User: The target is bacteriophage lambda head decoration protein D, from Succinivibrio.

Target sequence: MADLRAVETTEYDKLFAGLNRDEIKTFPVVVASGQNLKRGALVTFANGKVSAVSAADGDTPASDVFGILTDDVDASDADTEGVVYVTGDFNKAAVIVPLGVDIEDFVKAARNVGIFLR

Starting binder: QDEDEDEDEDADAELVEILLRRMANNYGLPEAEEEYRELKRRRGRPSAEDLRQLLAQIRRVLRERRARDGGDPNDEDAMALIGLMLEVVERRLQ

A model of the two together, with the target as the first chain:
Amino acid sequence: MADLRAVETTEYDKLFAGLNRDEIKTFPVVVASGQNLKRGALVTFANGKVSAVSAADGDTPASDVFGILTDDVDASDADTEGVVYVTGDFNKAAVIVPLGVDIEDFVKAARNVGIFLR
Amino acid sequence: QDEDEDEDEDADAELVEILLRRMANNYGLPEAEEEYRELKRRRGRPSAEDLRQLLAQIRRVLRERRARDGGDPNDEDAMALIGLMLEVVERRLQ
Repeated sequence: MADLRAVETTEYDKLFAGLNRDEIKTFPVVVASGQNLKRGALVTFANGKVSAVSAADGDTPASDVFGILTDDVDASDADTEGVVYVTGDFNKAAVIVPLGVDIEDFVKAARNVGIFLR
Repeated sequence: QDEDEDEDEDADAELVEILLRRMANNYGLPEAEEEYRELKRRRGRPSAEDLRQLLAQIRRVLRERRARDGGDPNDEDAMALIGLMLEVVERRLQ
């Protein structure tokens, strides 16, 4: 029963790569006002807060990777507390980036901080 | 449940190590990882108070660098990150 349901929902709900989770660490953060982020969002840390990663644009380099949001956080109207995973192995297809952003541009940056997008 | 407290201390120390390594690599602050390695060599497994003192020292270095260089976004982000790490460690000490 659980295995069948997990197979059908895991492709949409499996943020983790199915590996051992003993070394996944979480860290408390503030999600910047104006952000409305879902569990699995890839985030950067700037101005003391987290927000969705951004691609390179002209002379502005792509943002760094800080973590992956653990739960939905709606900070549309105000800075809002959240929690991020700072290490771990994650299912790349389940990790969320903004529209028009290519997650492949962040694989190396994530790996450099202990986040493995597989 | 007593194992839960030990796991929390170990988890906090590992988290600080991870984030200090990030500060060395991503914020131009190699002293952070070097100081952690020295502390670990001296103390084996740093206590929460050891970590607090290390983080306070790193924050002092950052304040001096910010005062000298002024306005660098990496320094502001490093200061903010140290503050969040101190909140985690200081919660352990209370």

All structures and binding effects here are computed, not measured.

The first mutant carries E14->N and L15->M. Binder E14 forms a salt bridge with the target's K25, and L15 rests on its F27. Should this count as a gain-of-binding variant?

Advisor: No, it is predicted to lose binding. N14 still meets K25 and M15 still meets F27, but the salt bridge is gone. Losing that charge pair is a plausible cause, though the methionine may contribute. The starting binder remains the best design so far.

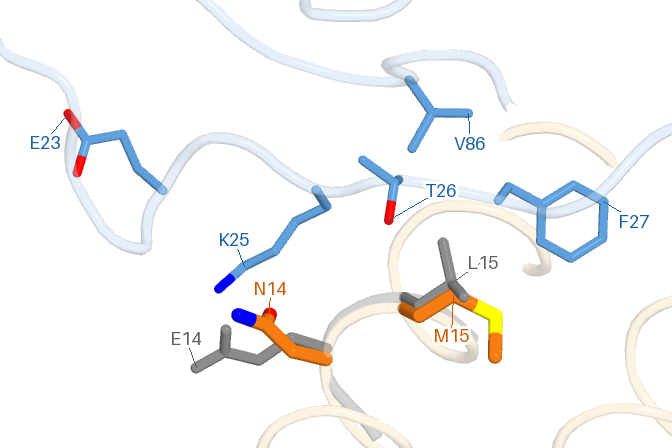
L15->M and E14->N near target K25 and F27, with old side chains gray, new ones orange and target residues blue. Here and below, any dashes link polar atoms that lie close in one sampled model; the description keeps to bonds found in a majority of the models.

User: Binder Y27 grazes the target's F45, and L84 lies against its F27 and F45. Are Y27->W and L84->F likely to make the binder stickier?

Advisor: No, predicted binding is about unchanged. W27 settles against F45, and F84 adds target V29 and V30 to the leucine's contacts. Touching more surface brings no evident benefit here, and neither mutation is kept.

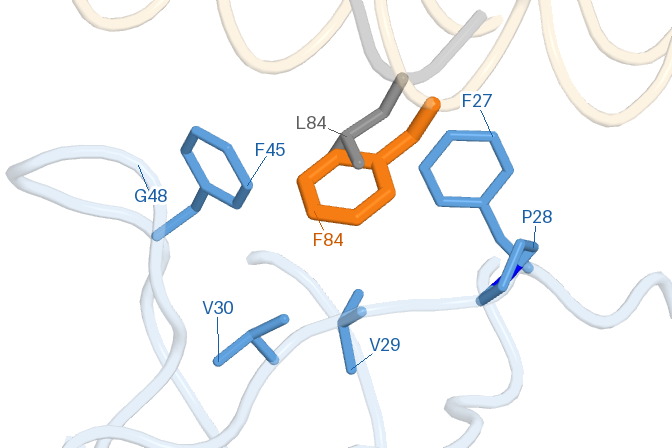
L84->F among target F27, V29, V30 and F45.

User: Would the binder bind better or worse after L84->M alone, at that same spot against target F27 and F45?

Advisor: Better, by the prediction. M84 keeps both rings as partners and also reaches target V29. Since phenylalanine reached V29 too, the advantage probably lies in how a flexible, unbranched side chain fits this hydrophobic patch. This mutant becomes the best design so far.

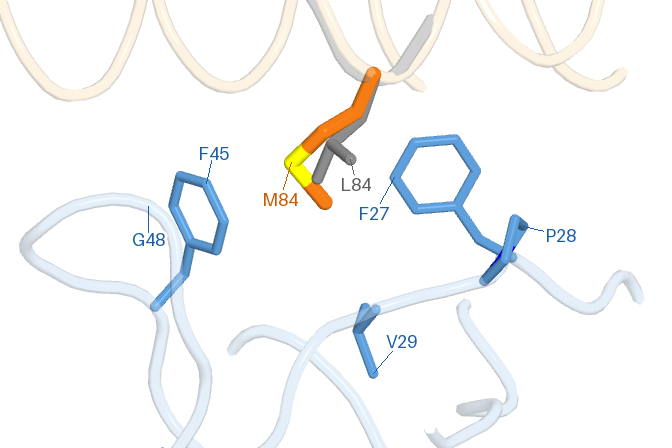
L84->M beside target F27, V29 and F45.

User: What verdict would you give R22->F, L81->E and M84->I together? R22 hydrogen-bonds to the target backbone at F66, V86 and V113, L81 touches target F27, F45 and F66, and M84 sits in the patch just described.

Advisor: Strongly unfavourable; predicted binding drops steeply, and the binder has no reliable placement on the target. Phenylalanine cannot supply arginine's hydrogen bonds, glutamate brings charge to an aromatic surface, and isoleucine is branched and less flexible than methionine. Any of these could be responsible.

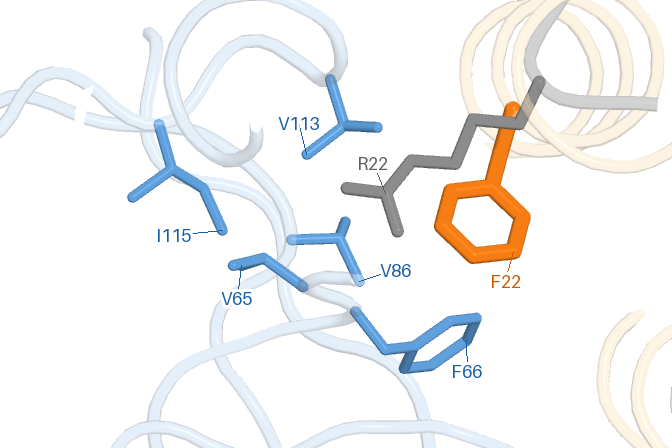
R22->F near target F66, V86 and V113, with the mutant laid onto the earlier design's pose.

User: Would L15->Y strengthen the binder's grip? The leucine leans on the target's F27.

Advisor: No, it greatly weakens the modelled grip. Y15 still touches F27, but on another binder helix, D77 loses target F45 and V88 loses F27. The bulkier ring may be nudging the binder out of position, so L15 stays.

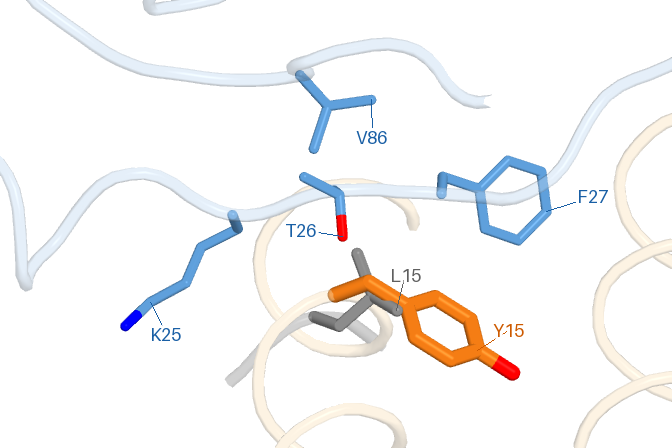
L15->Y beside target K25, T26 and F27.

User: Is E14->Y with M84->E a gain-of-binding variant? E14 pairs with target K25, and M84 contacts target F27, V29 and F45.

Advisor: No, the predicted loss is large, and it is unclear how this mutant would dock. Tyrosine cannot form the salt bridge, and burying a glutamate among hydrophobic side chains is usually costly. Their separate effects are unknown.

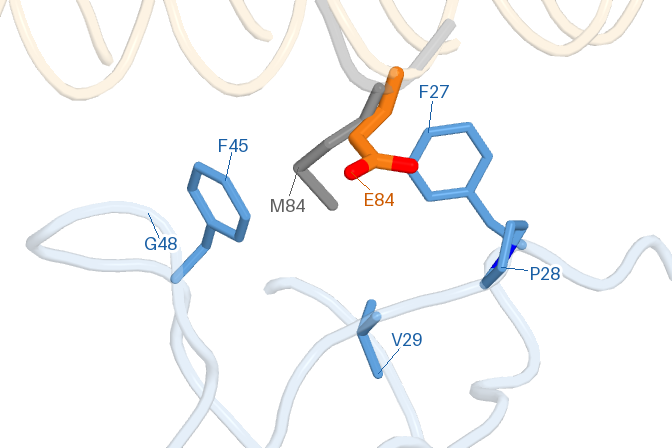
M84->E among target F27, V29 and F45.

User: Are R22->K, L81->Y and M85->L likely to make it stickier? R22 bonds to the target backbone, L81 touches target F27, F45 and F66, and M85 touches F27.

Advisor: No, it is expected to be much less sticky. K22 preserves the backbone hydrogen bonds, but Y81 leaves F27 and L85 only brushes it. M84 also loses target V29, and D77 loses F45. Binder L19 and N26 pick up contacts, yet these apparently cannot make up for a disturbed hydrophobic patch.

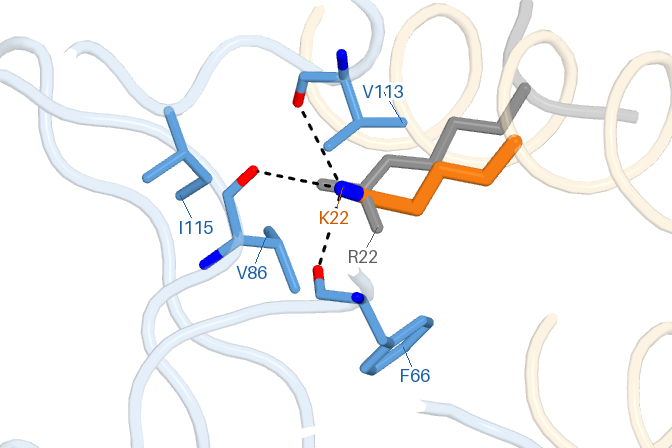
R22->K near target F66, V86 and V113.

User: Would binding be better or worse after V88->F? The valine touches the target's F27 and P28.

Advisor: Neither, the prediction is similar. F88 has the same partners, while binder D77 slips off target F45. This position seems to have room for a ring without profiting from one, so V88 is retained.

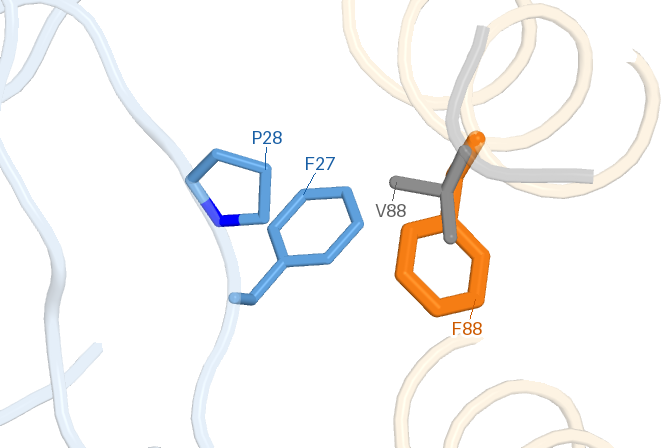
V88->F beside target F27 and P28.

User: What is the verdict on L15->F, R22->L and R91->E? L15 meets target F27, R22 bonds to the target backbone, and R91 makes no lasting contact.

Advisor: Very unfavourable; computed binding falls sharply. F15 stays on F27 and E91 remains unengaged. L22 touches target F66 and V113 but cannot make the hydrogen bonds, and binder E14 loses target K25. New contacts from binder L19, N25 and N26 do not rescue it. The missing hydrogen bonds and another ring at 15 are both reasonable suspects.

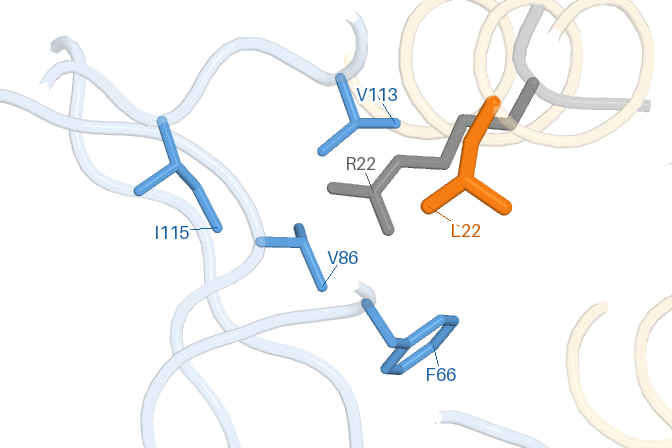
R22->L near target F66, V86 and V113.

User: Would V61->I and E64->R strengthen the grip? Both are on the binder's third helix, and neither holds a contact with the target.

Advisor: No, predicted binding stays roughly where it was. The new side chains do not engage the target either, which may be why even a charge reversal matters so little. The pair is not kept.

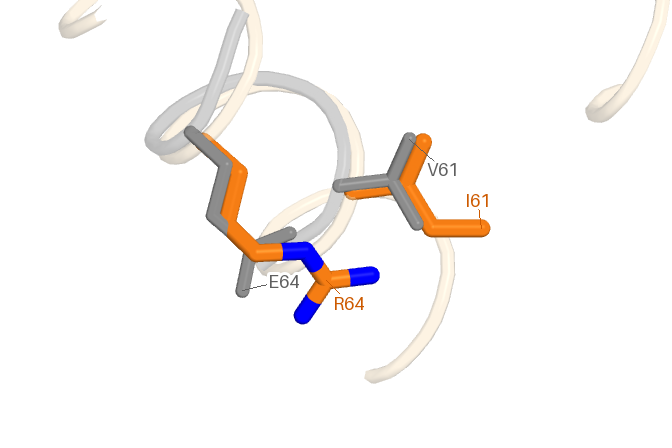
V61->I and E64->R, with no target residue close enough to draw.

User: Should L15->M, I18->S and N26->D be considered a gain of binding? L15 touches target F27, I18 lies against target K25 and T87, and N26 skims target V113.

Advisor: No, they bring a large predicted loss. M15 keeps F27 and D26 still skims V113, but the small S18 only grazes target V86 and T87. Binder V88 loses F27, while L19 gains F66. Thinner hydrophobic cover at 18 could be to blame, as could an aspartate near the target's acidic D64, or the methionine.

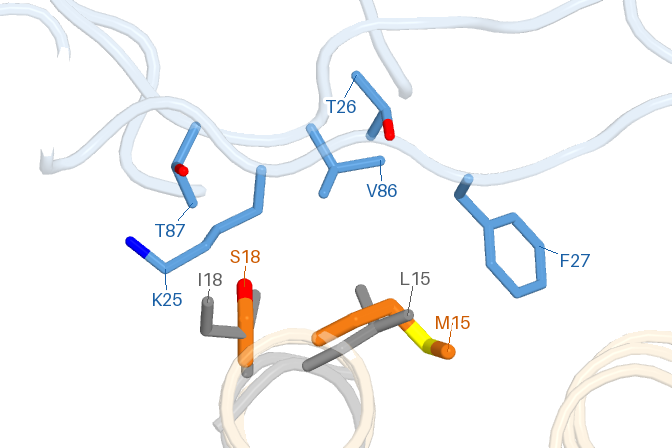
L15->M and I18->S near target K25, F27, V86 and T87.

User: Is A80->P likely to make the binder stickier? A80 sits in the fourth helix, lightly touching target F45 and G48.

Advisor: No, likely far less sticky, and the prediction settles on no dependable bound arrangement. Proline lacks the backbone NH that a helix needs, so it probably distorts the stretch that presents binder D77, L81 and M84.

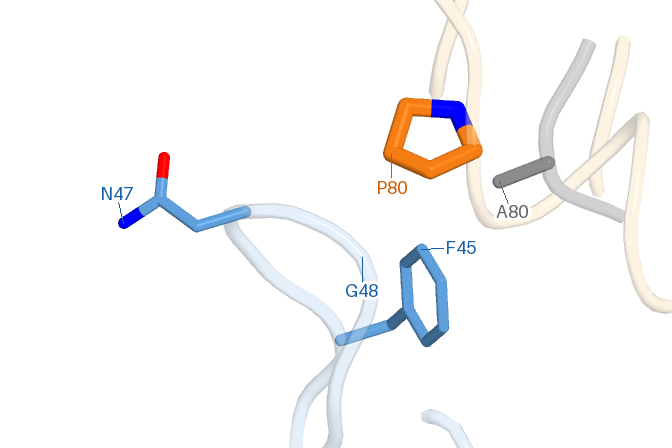
A80->P near target F45, N47 and G48.

User: Better or worse after Q53->E? This third-helix residue has no persistent contact with the target.

Advisor: Neither, it should be similar in predicted binding. E53 also stays off the target, so the added charge presumably has little to interact with there. Q53 remains.

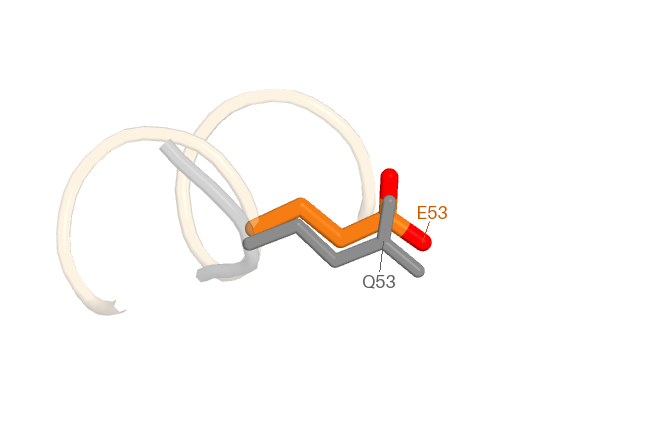
Q53->E, with no target residue near enough to show.

User: What verdict would you give L81->Y by itself? The leucine nestles among target F27, F45 and F66.

Advisor: Strongly unfavourable; modelled binding goes down so far that the binder's placement becomes uncertain. Tyrosine is probably too bulky, or its hydroxyl too polar, for the space between those rings. This mutation could be enough to explain the earlier loss with R22->K and M85->L, so that result says little about those two.

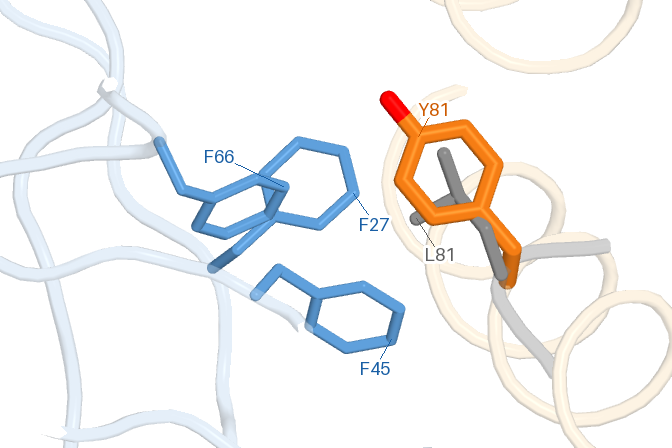
L81->Y among target F27, F45 and F66.

User: Would D8->Q and A48->H strengthen the grip? They lie on the binder's first and third helices, and neither is in regular contact with the target.

Advisor: Yes, they strengthen predicted binding. Neither new residue engages the target, and binder I18 even loses target K25, so the contacts do not explain the gain. Both mutations join M84 in the best design so far.

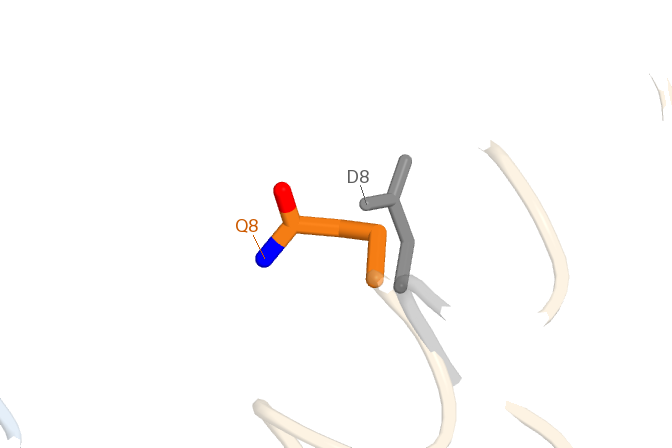
D8->Q, with no target residue within drawing range.

User: Is the mutant with D77->M, L81->I and M84->Q a gain-of-binding variant? D77 touches target F45 and A46 and hydrogen-bonds to the backbone of N47 and G48. L81 and M84 cover the target's hydrophobic patch.

Advisor: No, it is predicted to lose a great deal of binding. M77 retains only F45, and Q84 only F27. I81 keeps the leucine's partners, and binder I18 regains target K25. The lost hydrogen bonds and the polar residue at 84 are the likeliest causes, though none of the mutations is isolated.

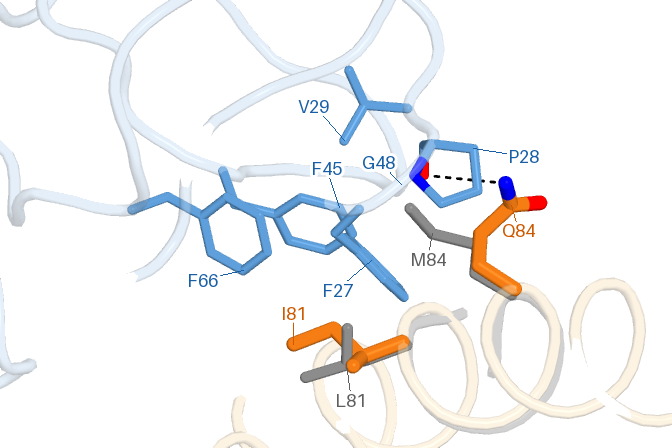
M84->Q and L81->I near target F27, V29, F45 and F66.

User: Is M84->A alone likely to make it stickier? The methionine spans target F27, V29 and F45.

Advisor: No, likely less sticky according to the prediction. A84 touches F27 but falls short of V29 and F45. That suggests this position needs a hydrophobic side chain long enough to fill the space, and M84 stays.

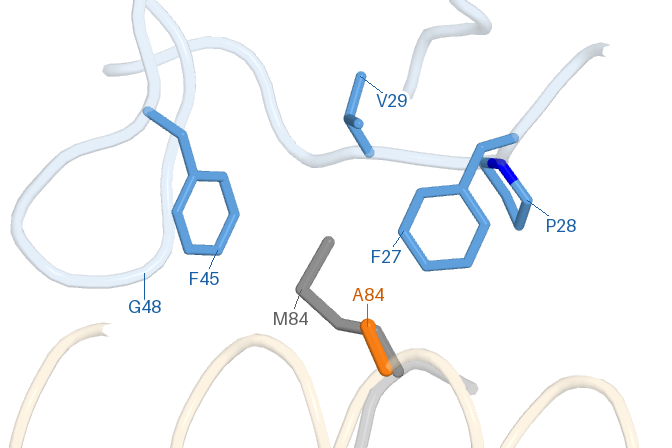
M84->A beside target F27, V29 and F45.

User: Would the binder bind better or worse after M23->I, N26->K and I58->V? N26 just brushes target V113, while M23 and I58 keep no contact with the target.

Advisor: Better, as computed. K26 forms a salt bridge with target D64, while I23 and V58 stay off the target. Binder L19 gains target F66, and L81 loses F27. The new charge pair is the most direct explanation, although its share cannot be separated from the other mutations. All three are carried forward.

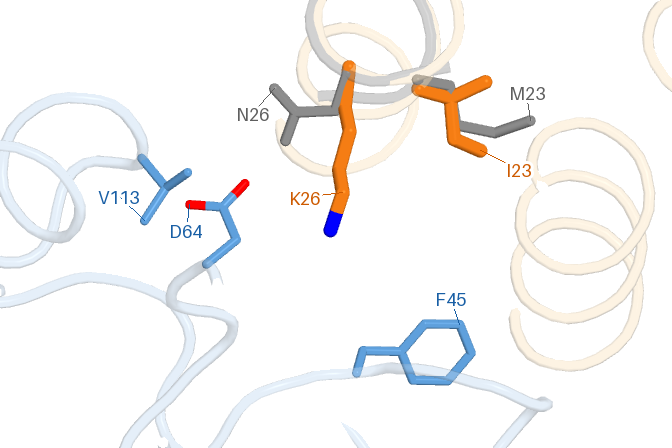
N26->K and M23->I near target F45, D64 and V113.

User: Which design is best overall?

Advisor: That last mutant, which combines D8->Q, M23->I, N26->K, A48->H, I58->V and L84->M. It is predicted to bind far better than the starting binder, and its interface is modelled with confidence.

Final binder: QDEDEDEQEDADAELVEILLRRIANKYGLPEAEEEYRELKRRRGRPSHEDLRQLLAQVRRVLRERRARDGGDPNDEDAMALIGMMLEVVERRLQ

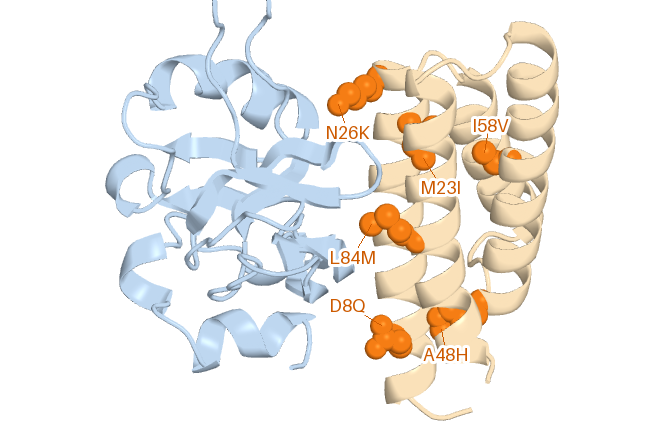
The whole final complex, with the target pale blue, the binder pale orange and side chains that differ from the start as orange spheres.

User: What does this target want from a binder?

Advisor: The predictions favor two helices laid over the target's F27, F45 and F66, presenting aliphatic side chains and methionines. The binder's first helix supplies L15, I18 and L19, and its fourth supplies L81, M84, M85 and V88. Methionine does best among the residues tried at 84, reaching target V29, and leucine is the safest choice at 15 and 81.

Around that core, they favor well-placed polar groups: an arginine at binder 22 donating hydrogen bonds to the target backbone at F66, V86 and V113, and an aspartate at 77 accepting them from N47 and G48. An acid at binder 14 suits target K25, and a lysine at 26 suits target D64. These preferences are less certain, because each position was only changed alongside others.

The predictions argue against tyrosine at binder 15 or 81, proline at 80 and alanine at 84, and less directly against polar or charged residues at 18, 81 and 84. Larger rings that are tolerated, such as phenylalanine at 88, bring no predicted gain, so fit appears to matter more than bulk.